Side-chain substitutions in a minibinder against a YiiD domain protein

The target was a YiiD C-terminal domain-containing protein from Actinomycetota.

Target sequence: MENMPTQVPMVGTLNIEYLELNADHALLRMPDQPEYHNHIGGIHAGAMFTLAETASGAIVLAEFGDKFDRVVPLAVQATIRYLKVAMGPLTAEATMNATVDEVLADLESGTRPEFTVDVAIRDESGTQTGAMTIIWTLKRLKK

Starting binder sequence: MKRIEDMTDEELEAEIVEKFPYIYVAYKKAKKSGNLKVVVKILKRFFGFTEEEAERMVRVAEEYDKRQ

All structures and binding effects described here were computed, and none were measured.

The first trial combined E15L in the binder's first helix with I42V in its third, and in the model these left it no better or worse at binding. Neither design settled into a reliable position on the target, so there were no contacts to compare. The starting sequence remained the baseline.

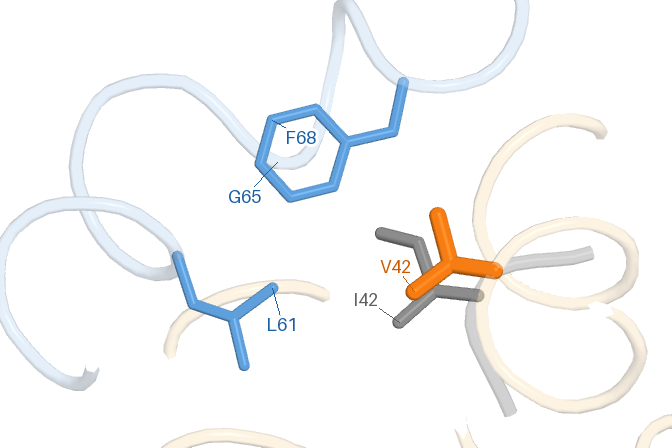
Binder substitution I42V with target Leu61, Gly65 and Phe68, showing the old side chain in gray, the new one in orange and target residues in blue. Each close-up shows one of several predicted models, with close polar atoms joined by dashes; the text counts only contacts that most of the models share.

Y22A in the second helix and R45E in the third gave a binder predicted to be tighter, which became the baseline. A defined complex now emerged, with binder Ala22 against Ala58 and Leu61 of a target helix, while Glu45 found no lasting partner. Removing the bulky tyrosine may have let the helices approach, although the two substitutions were not tested separately.

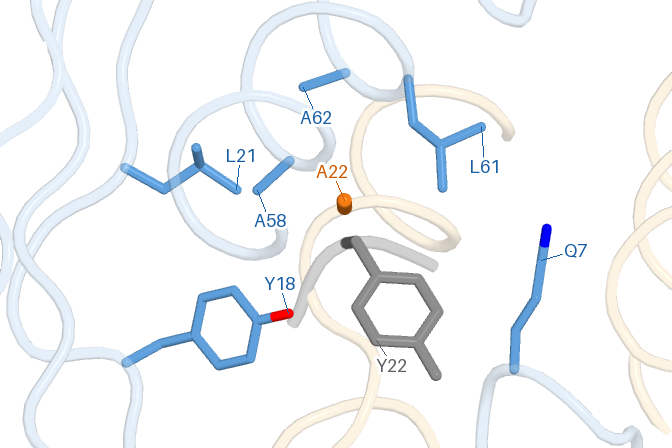
Binder substitution Y22A with target Gln7, Tyr18, Leu21, Ala58, Leu61 and Ala62.

In the variant with E18R and V38I, the binder's predicted hold was weaker, and both were dropped. Its placement became uncertain. Binder Glu18, in the first helix, had only grazed target Tyr18, whereas Val38, in the third, had nestled against the target loop at Asp66, Phe68 and Asp69. That closer fit may have left little room for isoleucine.

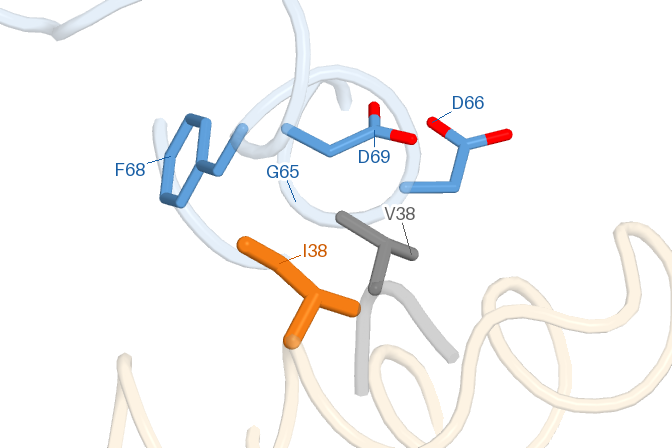
Binder substitution V38I with target Gly65, Asp66, Phe68 and Asp69.

With V25I and A26V, both in the second helix, the modelled association improved, and the pair entered the baseline. Binder Ile25 kept valine's contact with target Ala62 and also reached Leu21. Val26 rested on target Leu61 and Gly65, which alanine had only brushed. Elsewhere, binder Phe20 gained target Val11 and Tyr18, while Ala22 lost Ala58. Modestly larger nonpolar groups probably filled the interface better.

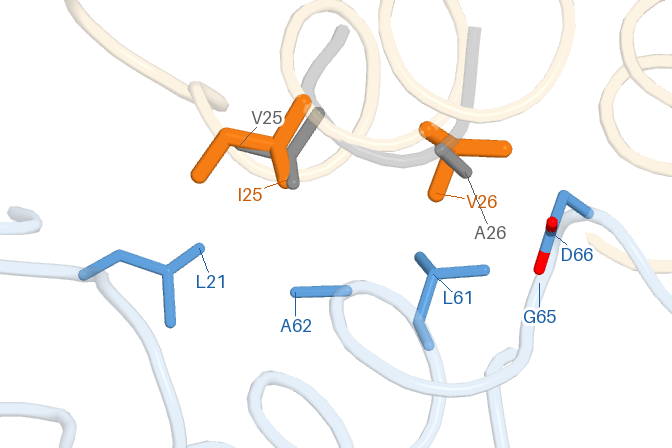
Binder substitutions V25I and A26V with target Leu21, Leu61, Ala62, Gly65 and Asp66.

The next trial, P21F with A30M, appeared to leave the binder far worse at binding in the model and was discarded. Both sites lay in the second helix, where Pro21 had fitted against target Tyr18 and Leu21 and Ala30 had skimmed Asp66. The variant had no dependable placement, perhaps because one or both larger side chains crowded the surface.

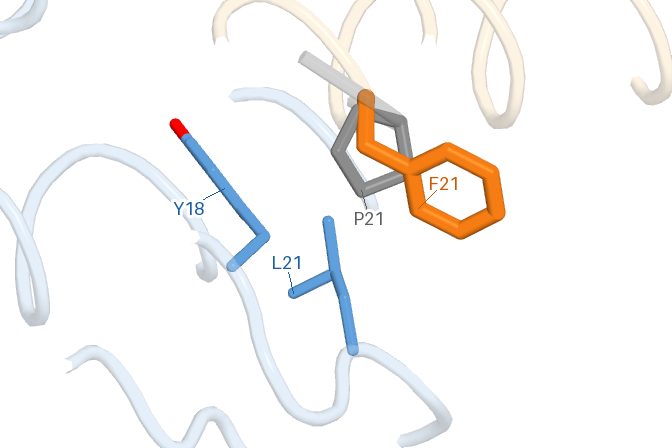
Binder substitution P21F with target Tyr18 and Leu21.

K19V with V38A was predicted to bind much more loosely and was set aside. Binder position 19, in the first helix, touched target Tyr18 lightly with either side chain. Ala38 still met target Asp66 and Asp69 but lost Phe68, a loss that new contact between binder Ala30 and target Asp66 evidently did not offset. Together with V38I, this suggested that valine was about the size needed.

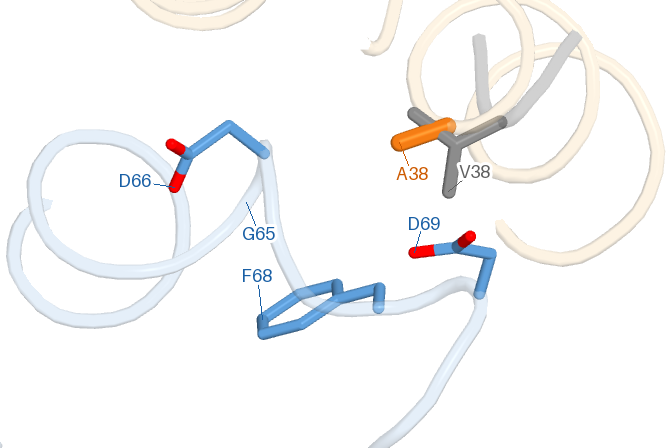
Binder substitution V38A with target Gly65, Asp66, Phe68 and Asp69.

In the variant with V26K and N35K, the computed hold was far weaker, so the baseline stood. No clear binding arrangement survived. Binder Val26 had covered target Leu61 and Gly65, an uncharged patch where lysine would be costly to bury. Asn35, in the loop between the binder's second and third helices, had hydrogen-bonded to target Asp69 and the backbone of Asp66. Either substitution could have been responsible.

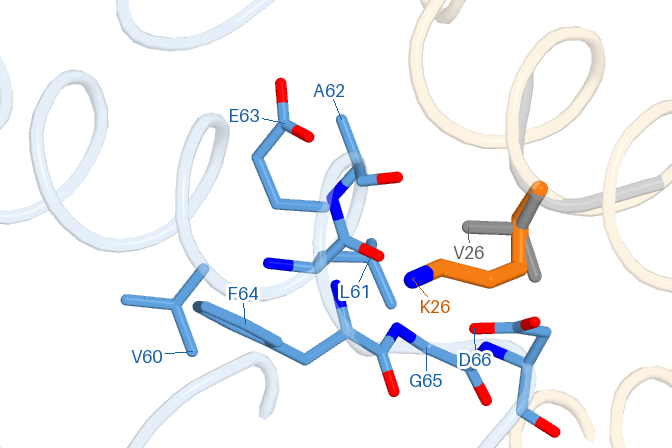
Binder substitution V26K, laid onto the earlier design's pose, with target residues Val60 through Asp66.

With K29S and V38E, the predicted association deteriorated sharply, and neither was kept. The binder no longer had a well-defined position. Its Lys29, in the second helix, had formed a salt bridge and a backbone hydrogen bond with target Glu63 while lying against Asp66. Serine lacked both the reach and the charge for this, and Glu38 would have brought negative charge toward target Asp66 and Asp69.

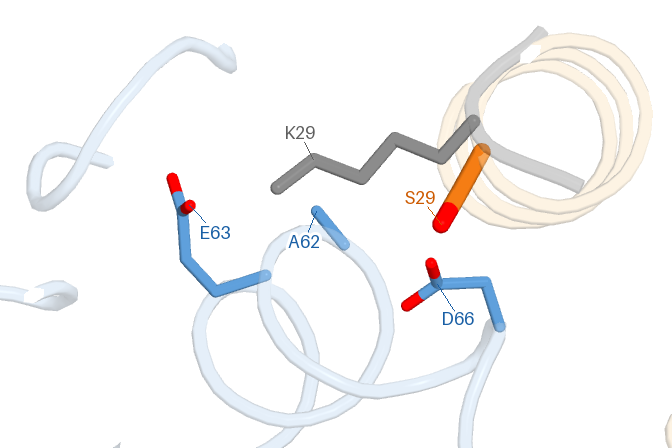
Binder substitution K29S, laid onto the earlier design's pose, with target Ala62, Glu63 and Asp66.

In the model, E18D with K29F made the binder much poorer at binding, and the trial was rejected. The complex could not be placed with confidence. Shortening binder Glu18 affected only a glancing contact with target Tyr18. Replacing Lys29 seemed the likelier cause, since an aromatic ring could not supply its charged and polar bonds to target Glu63.

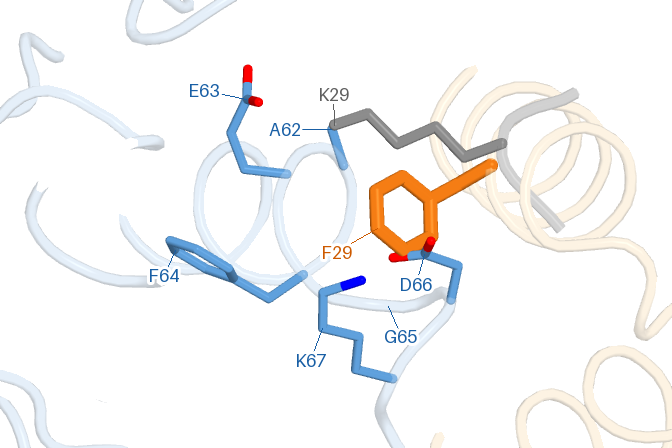
Binder substitution K29F, laid onto the earlier design's pose, with target residues Ala62 through Lys67.

N35R in the binder's loop and K41W in its third helix gave a much looser predicted complex and were not retained. Arg35 preserved the hydrogen bond to the target Asp66 backbone and formed a salt bridge with Asp69, but also pressed against the positively charged target Arg70. Trp41 lay on target Phe68 and Asp69 as lysine had, while binder Val38 lost Phe68. Repulsion and disturbed packing may have outweighed the new salt bridge.

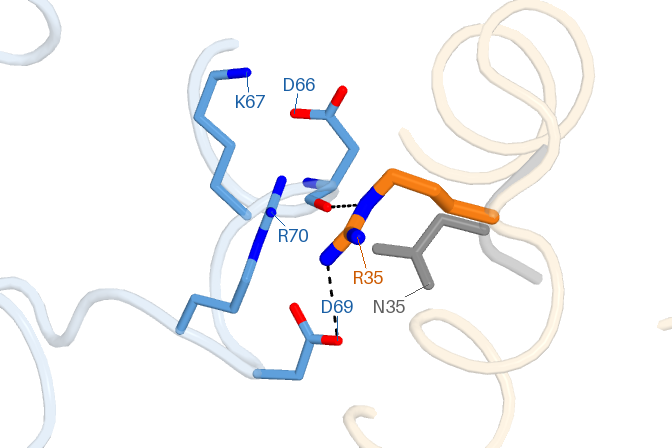
Binder substitution N35R with target Asp66, Lys67, Asp69 and Arg70.

In the variant with I25Q and A30G, the modelled hold was much weaker, leaving the baseline unchanged. The binding position was unresolved. Glutamine introduced a polar amide where binder Ile25 had met the nonpolar target Leu21 and Ala62. Binder Ala30 had offered little contact with target Asp66, but glycine there could have destabilized the second helix.

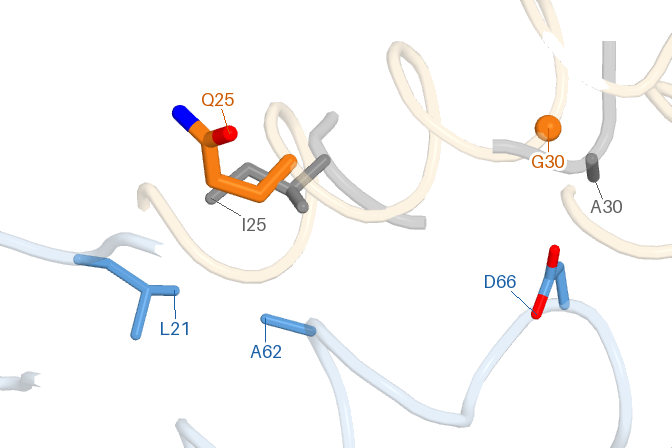
Binder substitutions I25Q and A30G with target Leu21, Ala62 and Asp66.

With A30G and I42L, the computed association fell off steeply, and both were abandoned. No trustworthy placement remained. Binder Ile42 had sat against target Leu61, Gly65 and Phe68, and leucine, though equal in size, branches differently and may have fitted poorly. Because A30G was again present, the shape of residue 42 could not be singled out.

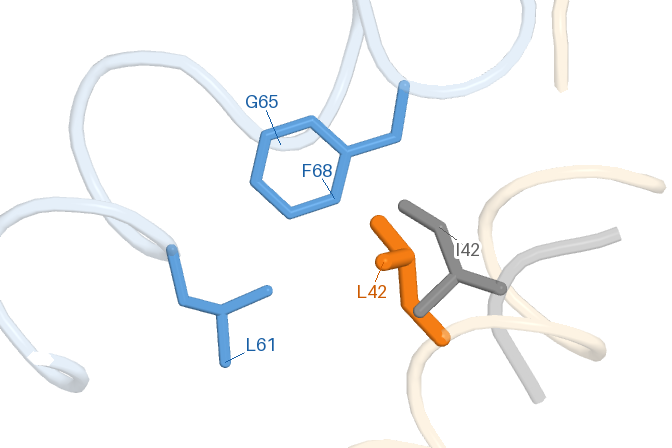
Binder substitution I42L with target Leu61, Gly65 and Phe68.

I25F with A30M appeared to make the modelled binder far less able to bind and was not carried forward. Its orientation on the target became uncertain. Phenylalanine kept binder position 25 nonpolar, but its rigid ring may have been too large beside target Leu21 and Ala62. Methionine also added bulk near target Asp66, leaving the cause ambiguous.

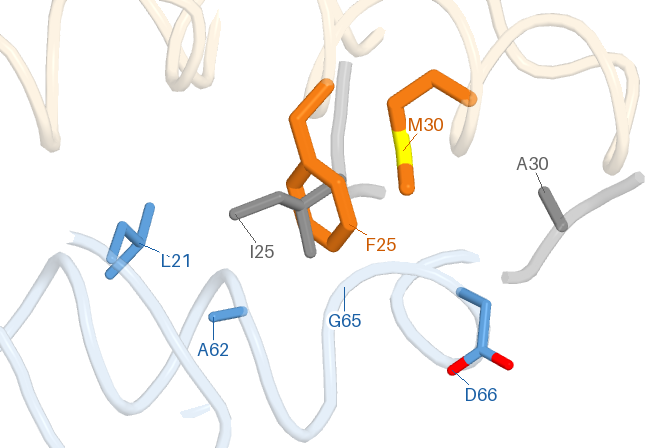
Binder substitutions I25F and A30M with target Leu21, Ala62, Gly65 and Asp66.

K29Y with I42S was expected to bind far more loosely than the baseline, which was kept. The model offered no convincing arrangement of the pair. Tyrosine, like serine and phenylalanine before it, could not replace the salt bridge from binder Lys29 to target Glu63. Ser42 also removed much of the nonpolar surface that had faced target Leu61 and Phe68.

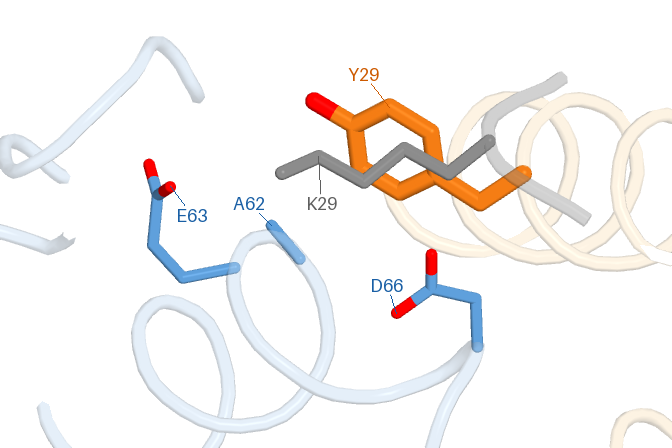
Binder substitution K29Y with target Ala62, Glu63 and Asp66.

In the variant with E18R and F46Y, the predicted hold was stronger, and this became the baseline. Binder Tyr46, in the third helix, retained phenylalanine's contacts with target Phe68 and Pro73 and extended to Met4 and Pro5. Arg18 made no persistent contact, so the broader reach of tyrosine was the more plausible explanation. That arginine was tolerated here also cast further suspicion on V38I in the earlier pairing.

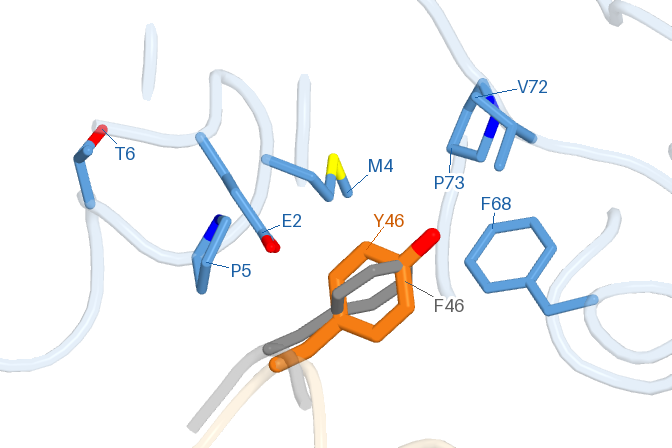
Binder substitution F46Y with target Glu2, Met4, Pro5, Thr6, Phe68, Val72 and Pro73.

With K37N and I42S, both in the third helix, the modelled association worsened greatly, and neither was adopted. Binder position 37 had no steady partner before or after. Ser42 formed a hydrogen bond to the target Gly65 backbone but gave up isoleucine's packing with Leu61, Gly65 and Phe68, and binder Lys41 lost target Asp69. The polar bond was apparently poor compensation for the lost nonpolar fit.

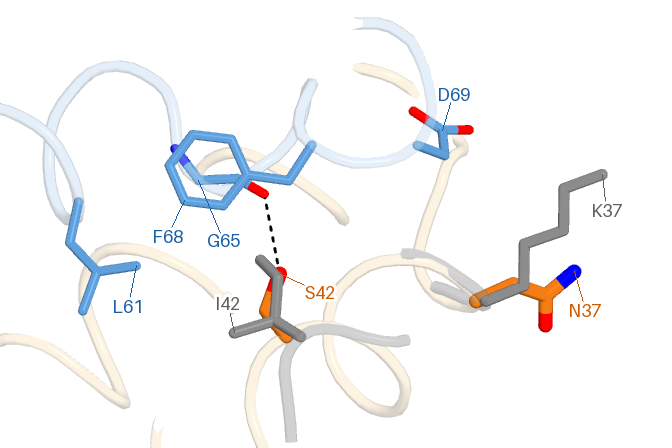
Binder substitutions I42S and K37N with target Leu61, Gly65, Phe68 and Asp69.

In the model, K19R in the first helix and I23V in the second left the binder better at binding, and both joined the baseline. Arg19 brushed target Gly12 as well as Tyr18, and Val23 newly grazed Leu61. Binder Ala22 gained target Ala62 and Val26 gained Asp66, while Phe20 lost target Val11 and Asn35 lost its bond to the Asp66 backbone. These small, mixed changes did not clearly explain the improvement.

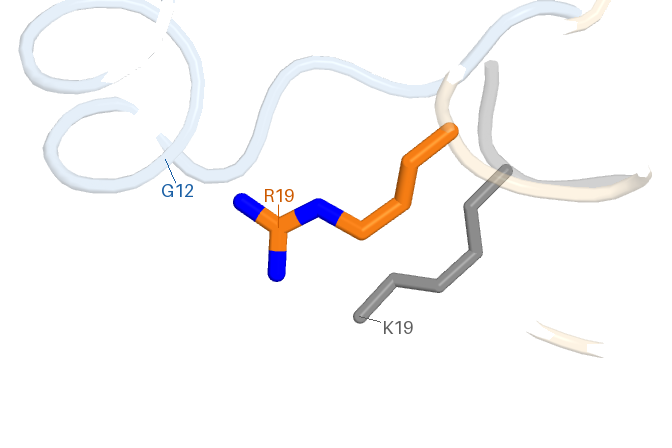
Binder substitution K19R with target Gly12.

A22N with I42F was predicted to bind far more loosely and was discarded. Binder Asn22 exchanged packing on target Leu61 and Ala62 for a hydrogen bond to the Ala58 backbone, while Phe42 kept isoleucine's partners. The binder shifted: its Phe20 gained target Val11 and its Tyr46 traded Met4 for Leu61, while its Val26 lost Leu61 and Asp66. The added bulk at either site may have displaced the second helix.

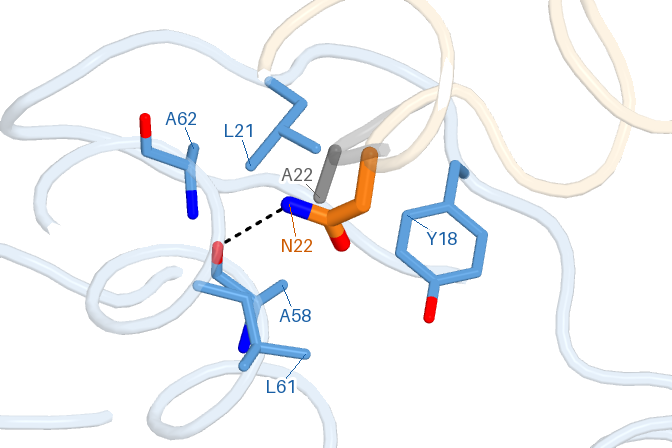
Binder substitution A22N with target Tyr18, Leu21, Ala58, Leu61 and Ala62.

The best design overall carried E18R, K19R, Y22A, I23V, V25I, A26V, R45E and F46Y. It had a confidently modelled interface and was predicted to bind far better than the starting sequence.

Final binder sequence: MKRIEDMTDEELEAEIVRRFPAVYIVYKKAKKSGNLKVVVKILKEYFGFTEEEAERMVRVAEEYDKRQ

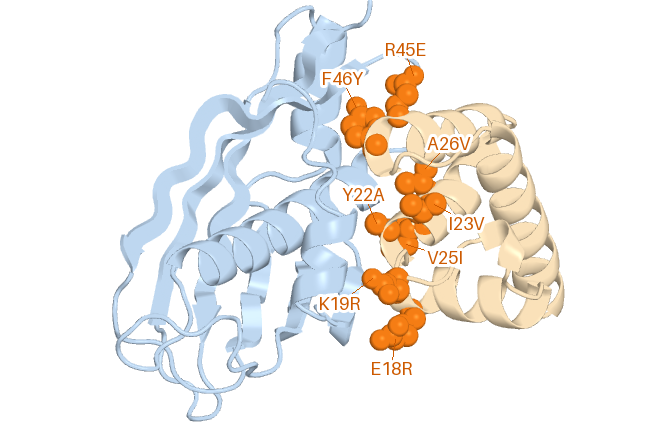
The whole final complex, with the target in pale blue, the binder in pale orange and side chains that differ from the start as orange spheres.

Against this target, the predictions favored closely fitted nonpolar side chains on the binder's second and third helices. In the second, Pro21 met target Tyr18 and Leu21, a small Ala22 lay against Leu61 and Ala62, and Ile25 and Val26 covered Leu21, Ala62, Leu61 and Gly65. In the third, Val38 and Ile42 fitted around target Phe68, Tyr46 spanned Met4, Phe68 and Pro73, and Phe47 rested on Val8 and Leu61. Beside this packing, the predictions favored a positive Lys29 for target Glu63, a neutral hydrogen-bonding Asn35 for Asp69, and Lys41 along Phe68 and Asp69.

They disfavored aromatic bulk at binder positions 21, 22, 25 and 42, polar or charged groups in the nonpolar contacts, and departures from Lys29, Ala30 or Val38. Positive charge close to target Arg70 also appeared best avoided. Because substitutions always came in pairs, each preference was an inference, but the recurring lesson of the predictions was that a new hydrogen bond or salt bridge did not repay the loss of a snug fit.